# Antibody variants against a Bacillales thioredoxin domain-containing protein

The target was a thioredoxin domain-containing protein from Bacillales.

Target sequence: MQAPQFQLKEMSSGVEWSLEQLKGKPVLLTFWASWCPDSSADLVQKNRFYEQMNVDSPLQFVTINVTGRERREEDPEMYVENNNYRFPVLQDEGVDTYRRYKCEGVPSTFIIDEQGDIVAQYGDKASFIDIMQSLQKVNSI

Starting antibody Fv, numbered sequentially along each chain: VH: EVTLKESGPALVKPTQTLTLTCTFSGFSVTDFVFLAGWIRQPPGKALEWLANINRNDRKDYNPSLKNRLTISKDTSKNQVVLTMTNMDPVDTATYYCARLILGIPDVWGQGTMVTVSS VL: DIQMTQSPSSLSASVGDRVTITCLASEDIDDELAWYQQKPGKAPKLLIYAADDLHSGVPSRFSGSGSGTDYTLTISSLQPEDFATYYCQQYYALPYTFGGGTKVEIK

Here is the predicted structure of the unmutated complex.
């Protein structure tokens, strides 16, 4: 199943990112909200993974803040700063991308292969280890 | 399904060098999330982490054993190799290879018993 | 090195009992703690990571709690297949270190 397209601004740079630009590389995509305890627990583990990734890794580690589910516009930026998160943060247009991916809550995680197909997806109760193990589905050189 | 298999049991004399090999099935030493290592357990005692190695050849060693340990990968055989010099009877243990995620051994081999005796 | 102190070193319990095992770290390990079950002649099996996250396929009677330096593994209703030795492990800092183990025996 082909992943829905997006073109969204990256929070820190303001530069637009698109799924089409990521074509040819595997993507780990996480939807999150700053107020959600499950999102926070998930992002801590994913950030530790991101910080251990080699700079030449083919894996594209990308997150989408679901701006339409935030309480205040400034909350996501403050949250990222306060936690010193270094991973890319794309800003959804309200809930548009969130709904097109058919997320049923936050966090939601998608593994997208080099052809742009969703090969795994996980809801808010998924184990971090299970998500990392399923990266085997896109581990090709 | 991910599995790991250590080289078979070894009897080693004191001062000799031990070489252990771990062969992986279901994942590759070239995977961009590859991290694996070695942990030992003396009979009836606690587990002791020895070393790990990632895809990019970053190596970490237990400082108490650093001068005796070498870890490497053999990409053509999909293996990780541990070498431990100057073996002593106190090094008698079961040696496990393991896949790690963030320092967590989530998949273990069955282990191989190494006996060091004069 | 971060020292991991487990208690008790052994315990005896009956099927259906609630079992609690503790693990103390010599310094704050920021919830980077895992629990393992090991049966005789077998490799350890991961139960819990990140202090309280249950590994896939592990029965829900296992749970973890704690923070900072103090961590606990709980088995809410002990089953016959649960007698084993249990280890904690920190992965906060190198060298990764394990507790001394807790042997759980059935009365």

All structures and effects on binding described here were computed, not measured.

## Heavy-chain L102F and light-chain L54I

The first candidate enlarged heavy-chain Leu102, which lay against target Arg48, Phe49 and Phe128, and changed light-chain Leu54, which had no consistent target contact. Predicted affinity decreased sharply, and the complex could not be modelled reliably. A rigid ring may fit poorly in the leucine's space, although the edits were not separated.

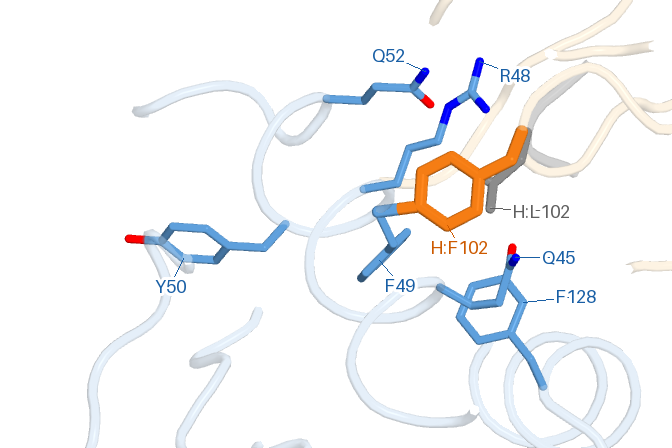
Heavy-chain L102F near target Arg48, Phe49 and Phe128, with the old side chain gray, the new one orange and target residues blue. Each close-up shows one of several predicted models, with close polar atoms joined by dashes; only those that persist from model to model count as bonds in the text.

## Heavy-chain R99Q and light-chain Y49I

Heavy-chain Arg99 only grazed target Gln133 and Gln136. Light-chain Tyr49, a framework residue, rested on target Phe128 and Ile129 and hydrogen-bonded to Ser127 and the Phe128 backbone. Replacing both was computed to be highly unfavorable, leaving no dependable binding mode. Isoleucine has neither tyrosine's flat ring nor its hydroxyl, making the light-chain edit the likelier cause.

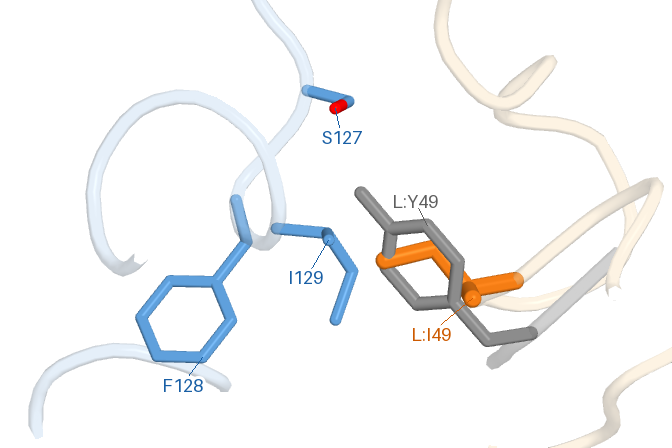
Light-chain Y49I beside target Ser127, Phe128 and Ile129.

## Heavy-chain D31N

Asp31 in heavy-chain CDR1, which touched target Asn139, was exchanged for its neutral amide. The edit was expected to enhance affinity, and this candidate became the incumbent. Asn31 formed a hydrogen bond to the backbone of target Gln136. Unlike aspartate, asparagine can donate to a backbone carbonyl, which plausibly explains the gain.

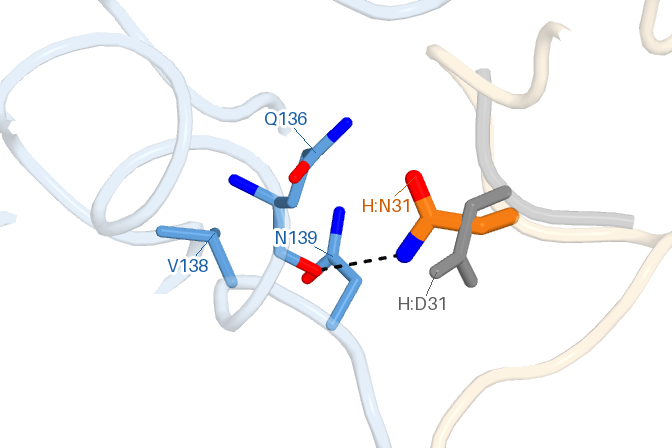
Heavy-chain D31N with target Gln136, Val138 and Asn139.

## Heavy-chain N31V and R99D

In the incumbent, heavy-chain Asn31 and Arg99 both hydrogen-bonded to target Gln136, and the arginine also leaned against it. The paired edits were predicted to be harmful. Asp99 kept a hydrogen bond to that glutamine, but Val31 merely brushed target Gln136 and Ser140. The cost may have come from losing the backbone bond, adding an acid nearby, or both.

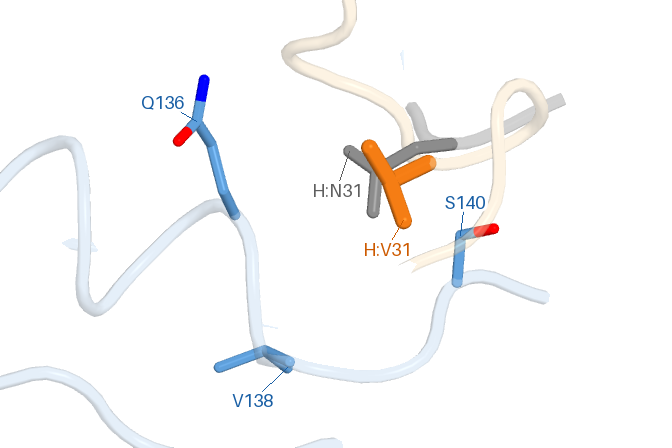
Heavy-chain N31V with target Gln136, Val138 and Ser140.

## Heavy-chain R99Q and L102W

Both edits fell in heavy-chain CDR3, where Arg99 bonded to target Gln136 and Leu102 sat among target Arg48, Phe49 and Phe128. Together they were expected to reduce affinity greatly.

Gln99 scarcely reached target Gln136, while Trp102 kept the leucine's partners and added target Gln52 and Ile129. Other contacts appeared too, but hydrogen bonds were lost from heavy-chain Asn56 to target Asp56 and from light-chain Tyr49 to the target Phe128 backbone. The bulky indole may have gained its contacts by displacing the surrounding interface.

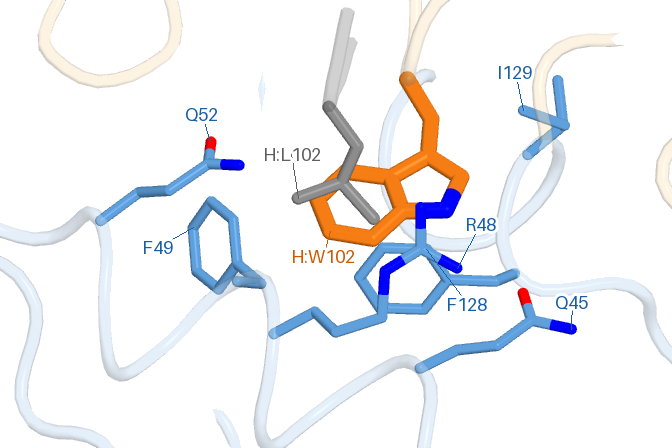
Heavy-chain L102W among target Arg48, Phe49, Gln52, Phe128 and Ile129.

## Heavy-chain F32L and N54S

Heavy-chain Phe32 covered target Pro26, Pro58, Leu59, Leu135 and Asn139, while heavy-chain Asn54 lightly touched the target's own Asn54. The edits were predicted to be harmless but offered no gain, so the incumbent stayed.

Leu32 retained only target Pro58, and Ser54 remained peripheral. Heavy-chain Arg58, however, gained hydrogen bonds to target Asn54 and the Gln52 backbone, perhaps offsetting the reduced packing.

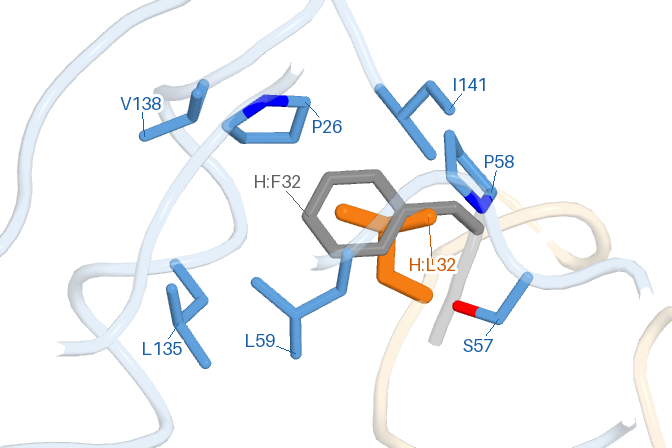
Heavy-chain F32L near target Pro26, Pro58, Leu59 and Leu135.

## Heavy-chain N56Y and light-chain E32R

Heavy-chain Asn56 hydrogen-bonded to target Asn54 and Asp56, and light-chain Glu32 formed a salt bridge with target Arg48. With both replaced, predicted affinity decreased steeply. No reliable pose emerged. The charge reversal probably turned attraction to Arg48 into repulsion, though the tyrosine's bulk may have contributed.

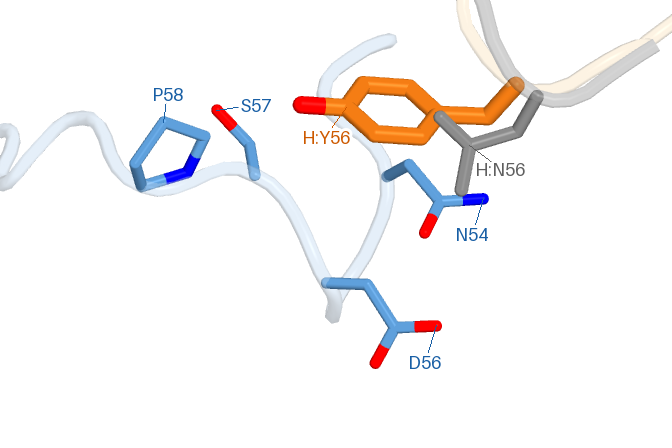
Heavy-chain N56Y beside target Asn54, Asp56, Ser57 and Pro58.

## Light-chain Y91F and Y92L

In light-chain CDR3, Tyr91 skimmed target Gln45, and Tyr92 had no persistent partner. Changing them left predicted affinity about the same, and neither edit was kept.

Phe91 and Leu92 only grazed target Gln45 and Arg48, respectively. Light-chain Tyr49 traded its bonds to the target backbone for contact and hydrogen bonding with target Gln45. Both edited positions seemed too peripheral to matter much here.

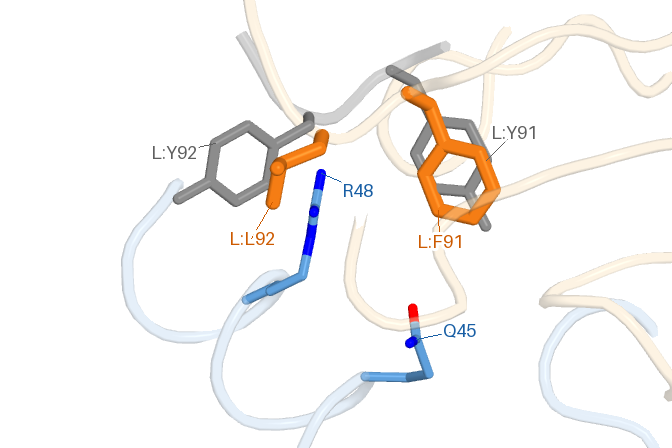
Light-chain Y91F and Y92L with target Gln45 and Arg48.

## Heavy-chain F32I and N56A

This candidate trimmed heavy-chain Phe32, on the nonpolar patch around target Pro58, and heavy-chain Asn56, which bonded to target Asn54 and Asp56. The combination was computed to be roughly neutral, and the incumbent remained.

Ile32 still met target Pro26, Pro58 and Leu59, while Ala56 touched target Asn54 without hydrogen bonding. A smaller hydrophobe apparently sufficed, and the asparagine's bonds may be worth little in competition with water.

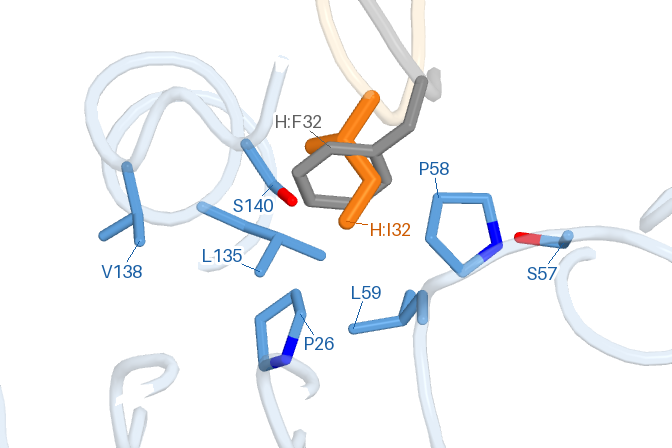
Heavy-chain F32I near target Pro26, Pro58, Leu59 and Leu135.

## Heavy-chain F27M and R55Y

Heavy-chain Phe27 lay against target Gln136, and heavy-chain Arg55 made glancing contact with target Asp56 and Pro58. Predicted affinity increased, and both edits entered the incumbent.

Met27 maintained the Gln136 contact, and heavy-chain Asn31 now packed there too. Tyr55 settled against target Asn54. The ring may suit that loop better than a mobile arginine, or methionine may have eased packing around the glutamine; neither edit was tested alone.

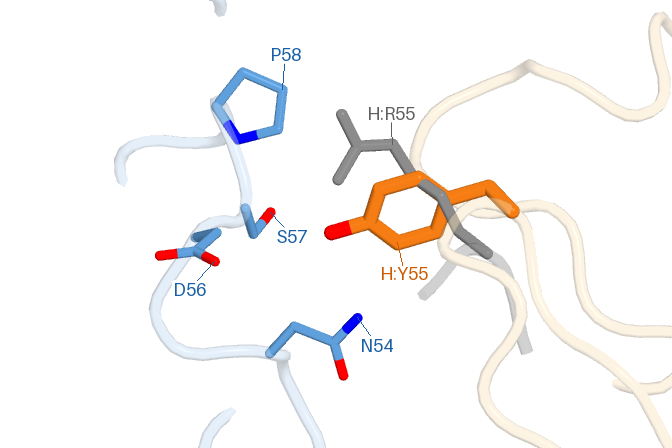
Heavy-chain R55Y beside target Asn54, Asp56 and Pro58.

## Light-chain Y49K

Lysine replaced light-chain Tyr49, which engaged target Ser127, Phe128 and Ile129 through packing and hydrogen bonds. This single edit was predicted to be severely harmful, and the antibody could no longer be placed with confidence. A flexible, charged side chain probably substitutes poorly for a ring on this largely nonpolar surface.

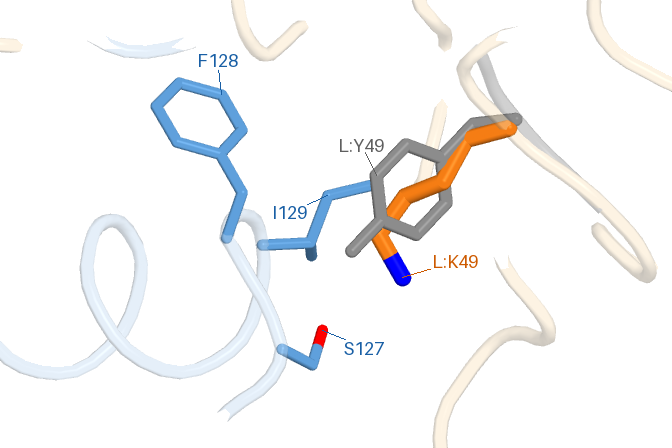
Light-chain Y49K, laid onto the earlier design's pose, with target Ser127, Phe128 and Ile129.

## Light-chain Y49W and H55Y

Light-chain Tyr49, on the same target segment, was enlarged along with light-chain His55, which touched target Ile129. The pair was computed to be unfavorable.

Trp49 contacted target Gln45, Ser127, Phe128 and Ile129 but lacked the tyrosine's hydrogen bonds. Tyr55 kept target Ile129 and bonded to Gln133, while light-chain Ser56 lost its bond to target Asp130. Aromatic packing seemingly preserved the pose without repaying the lost polar contacts.

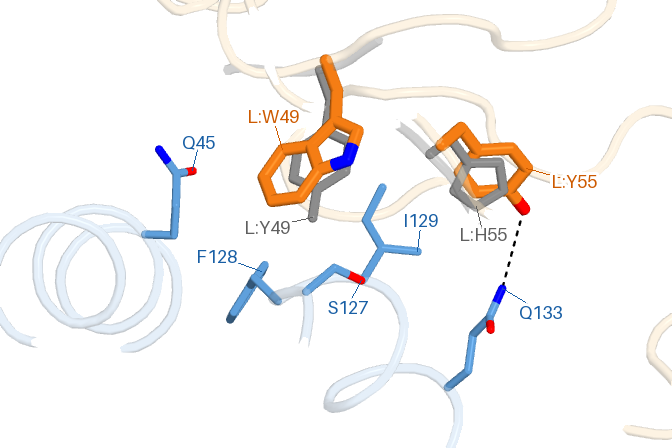
Light-chain Y49W and H55Y with target Gln45, Ser127, Phe128, Ile129 and Gln133.

## Heavy-chain F32R and R58N

Heavy-chain Phe32 now contacted target Pro26, Pro58, Leu59, Leu135, Val138 and Ser140, whereas heavy-chain Arg58 had no stable partner. These edits were expected to reduce affinity drastically, and no trustworthy pose resulted. Burying arginine's charge in that hydrophobic patch was the likely problem, since leucine and isoleucine had been tolerated.

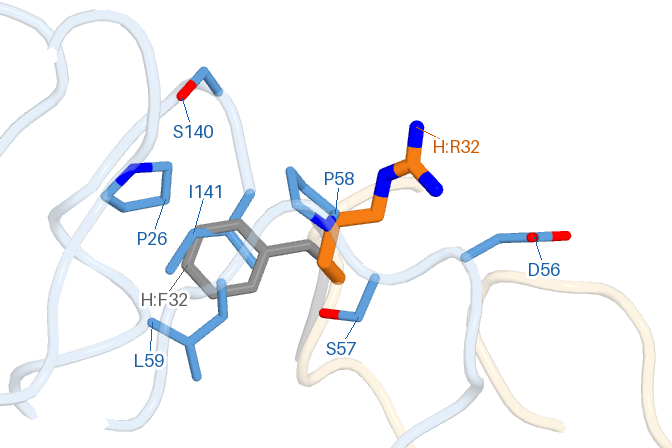
Heavy-chain F32R near target Pro26, Asp56, Pro58 and Leu59.

## Heavy-chain R99S and light-chain Y92H

Heavy-chain Arg99 hydrogen-bonded to target Gln136, while light-chain Tyr92 made no regular target contact. The edits were predicted to be helpful, and both were carried forward.

Ser99 hardly touched the glutamine, and His92 found no steady partner. The contacts do not explain the gain, and it cannot be assigned to either edit.

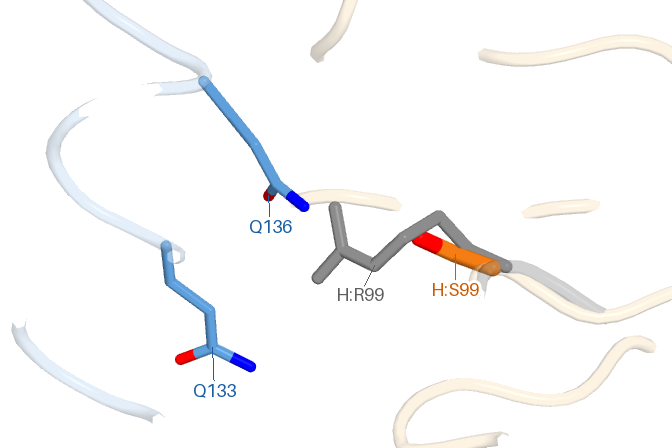
Heavy-chain R99S with target Gln133 and Gln136.

## Heavy-chain I104H

Ile104 in heavy-chain CDR3 made only marginal contact with target Ile129. With histidine there, predicted affinity decreased. His104 did pack against Ile129, so the extra contact brought no net benefit. Perhaps the polar ring was costly to desolvate or disturbed the loop.

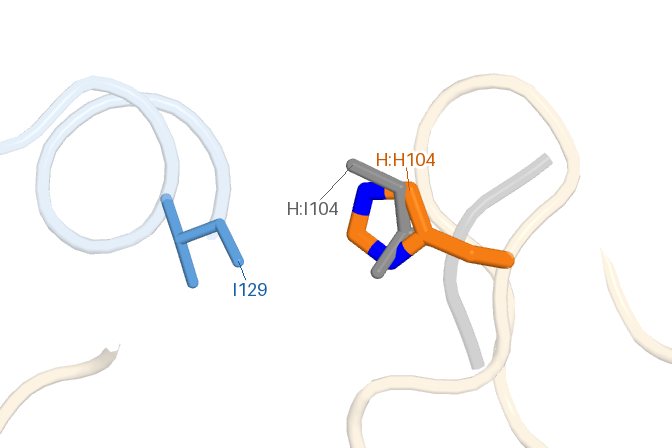
Heavy-chain I104H beside target Ile129.

## The resulting design and the target's preferences

The best candidate carried heavy-chain F27M, D31N, R55Y and R99S with light-chain Y92H. Its predicted affinity was far higher than the starting design's, and its interface was modelled confidently.

Final sequence: VH: EVTLKESGPALVKPTQTLTLTCTFSGMSVTNFVFLAGWIRQPPGKALEWLANINYNDRKDYNPSLKNRLTISKDTSKNQVVLTMTNMDPVDTATYYCASLILGIPDVWGQGTMVTVSS VL: DIQMTQSPSSLSASVGDRVTITCLASEDIDDELAWYQQKPGKAPKLLIYAADDLHSGVPSRFSGSGSGTDYTLTISSLQPEDFATYYCQQYHALPYTFGGGTKVEIK

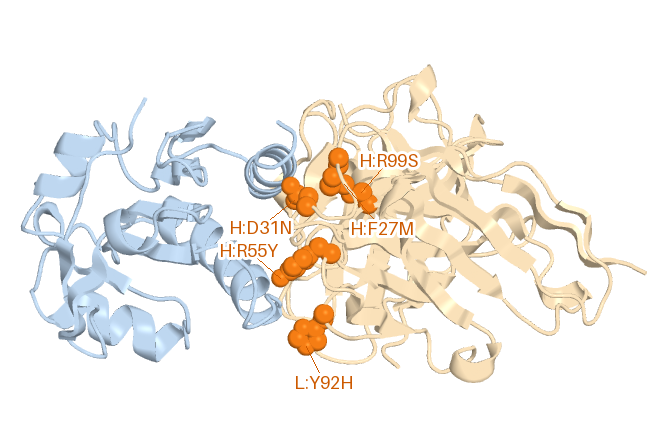
The final complex, with the target pale blue, the antibody pale orange and side chains that differ from the start as orange spheres.

The predictions favored a closely fitted core around target Phe49, Phe128 and Ile129, with tyrosine at light-chain 49 and leucine at heavy-chain 102. Heavy-chain Val33, Ile101 and Asp106 also served this region but were never varied. Around it, the best candidate kept light-chain Glu32 opposite target Arg48, light-chain His55 on target Ile129 and light-chain Ser56 bonded to target Asp130.

On the heavy chain, they favored a neutral hydrogen-bond donor at 31 for the target Gln136 backbone and a hydrophobe at 32 for the patch around target Pro58. Heavy-chain Met27 with Tyr55, and heavy-chain Ser99 with light-chain His92, were supported only as pairs.

The predictions disfavored lysine at light-chain 49 and histidine at heavy-chain 104. Paired edits also argued against isoleucine or tryptophan at light-chain 49, aromatic bulk at heavy-chain 102, and arginine at position 32 of either chain.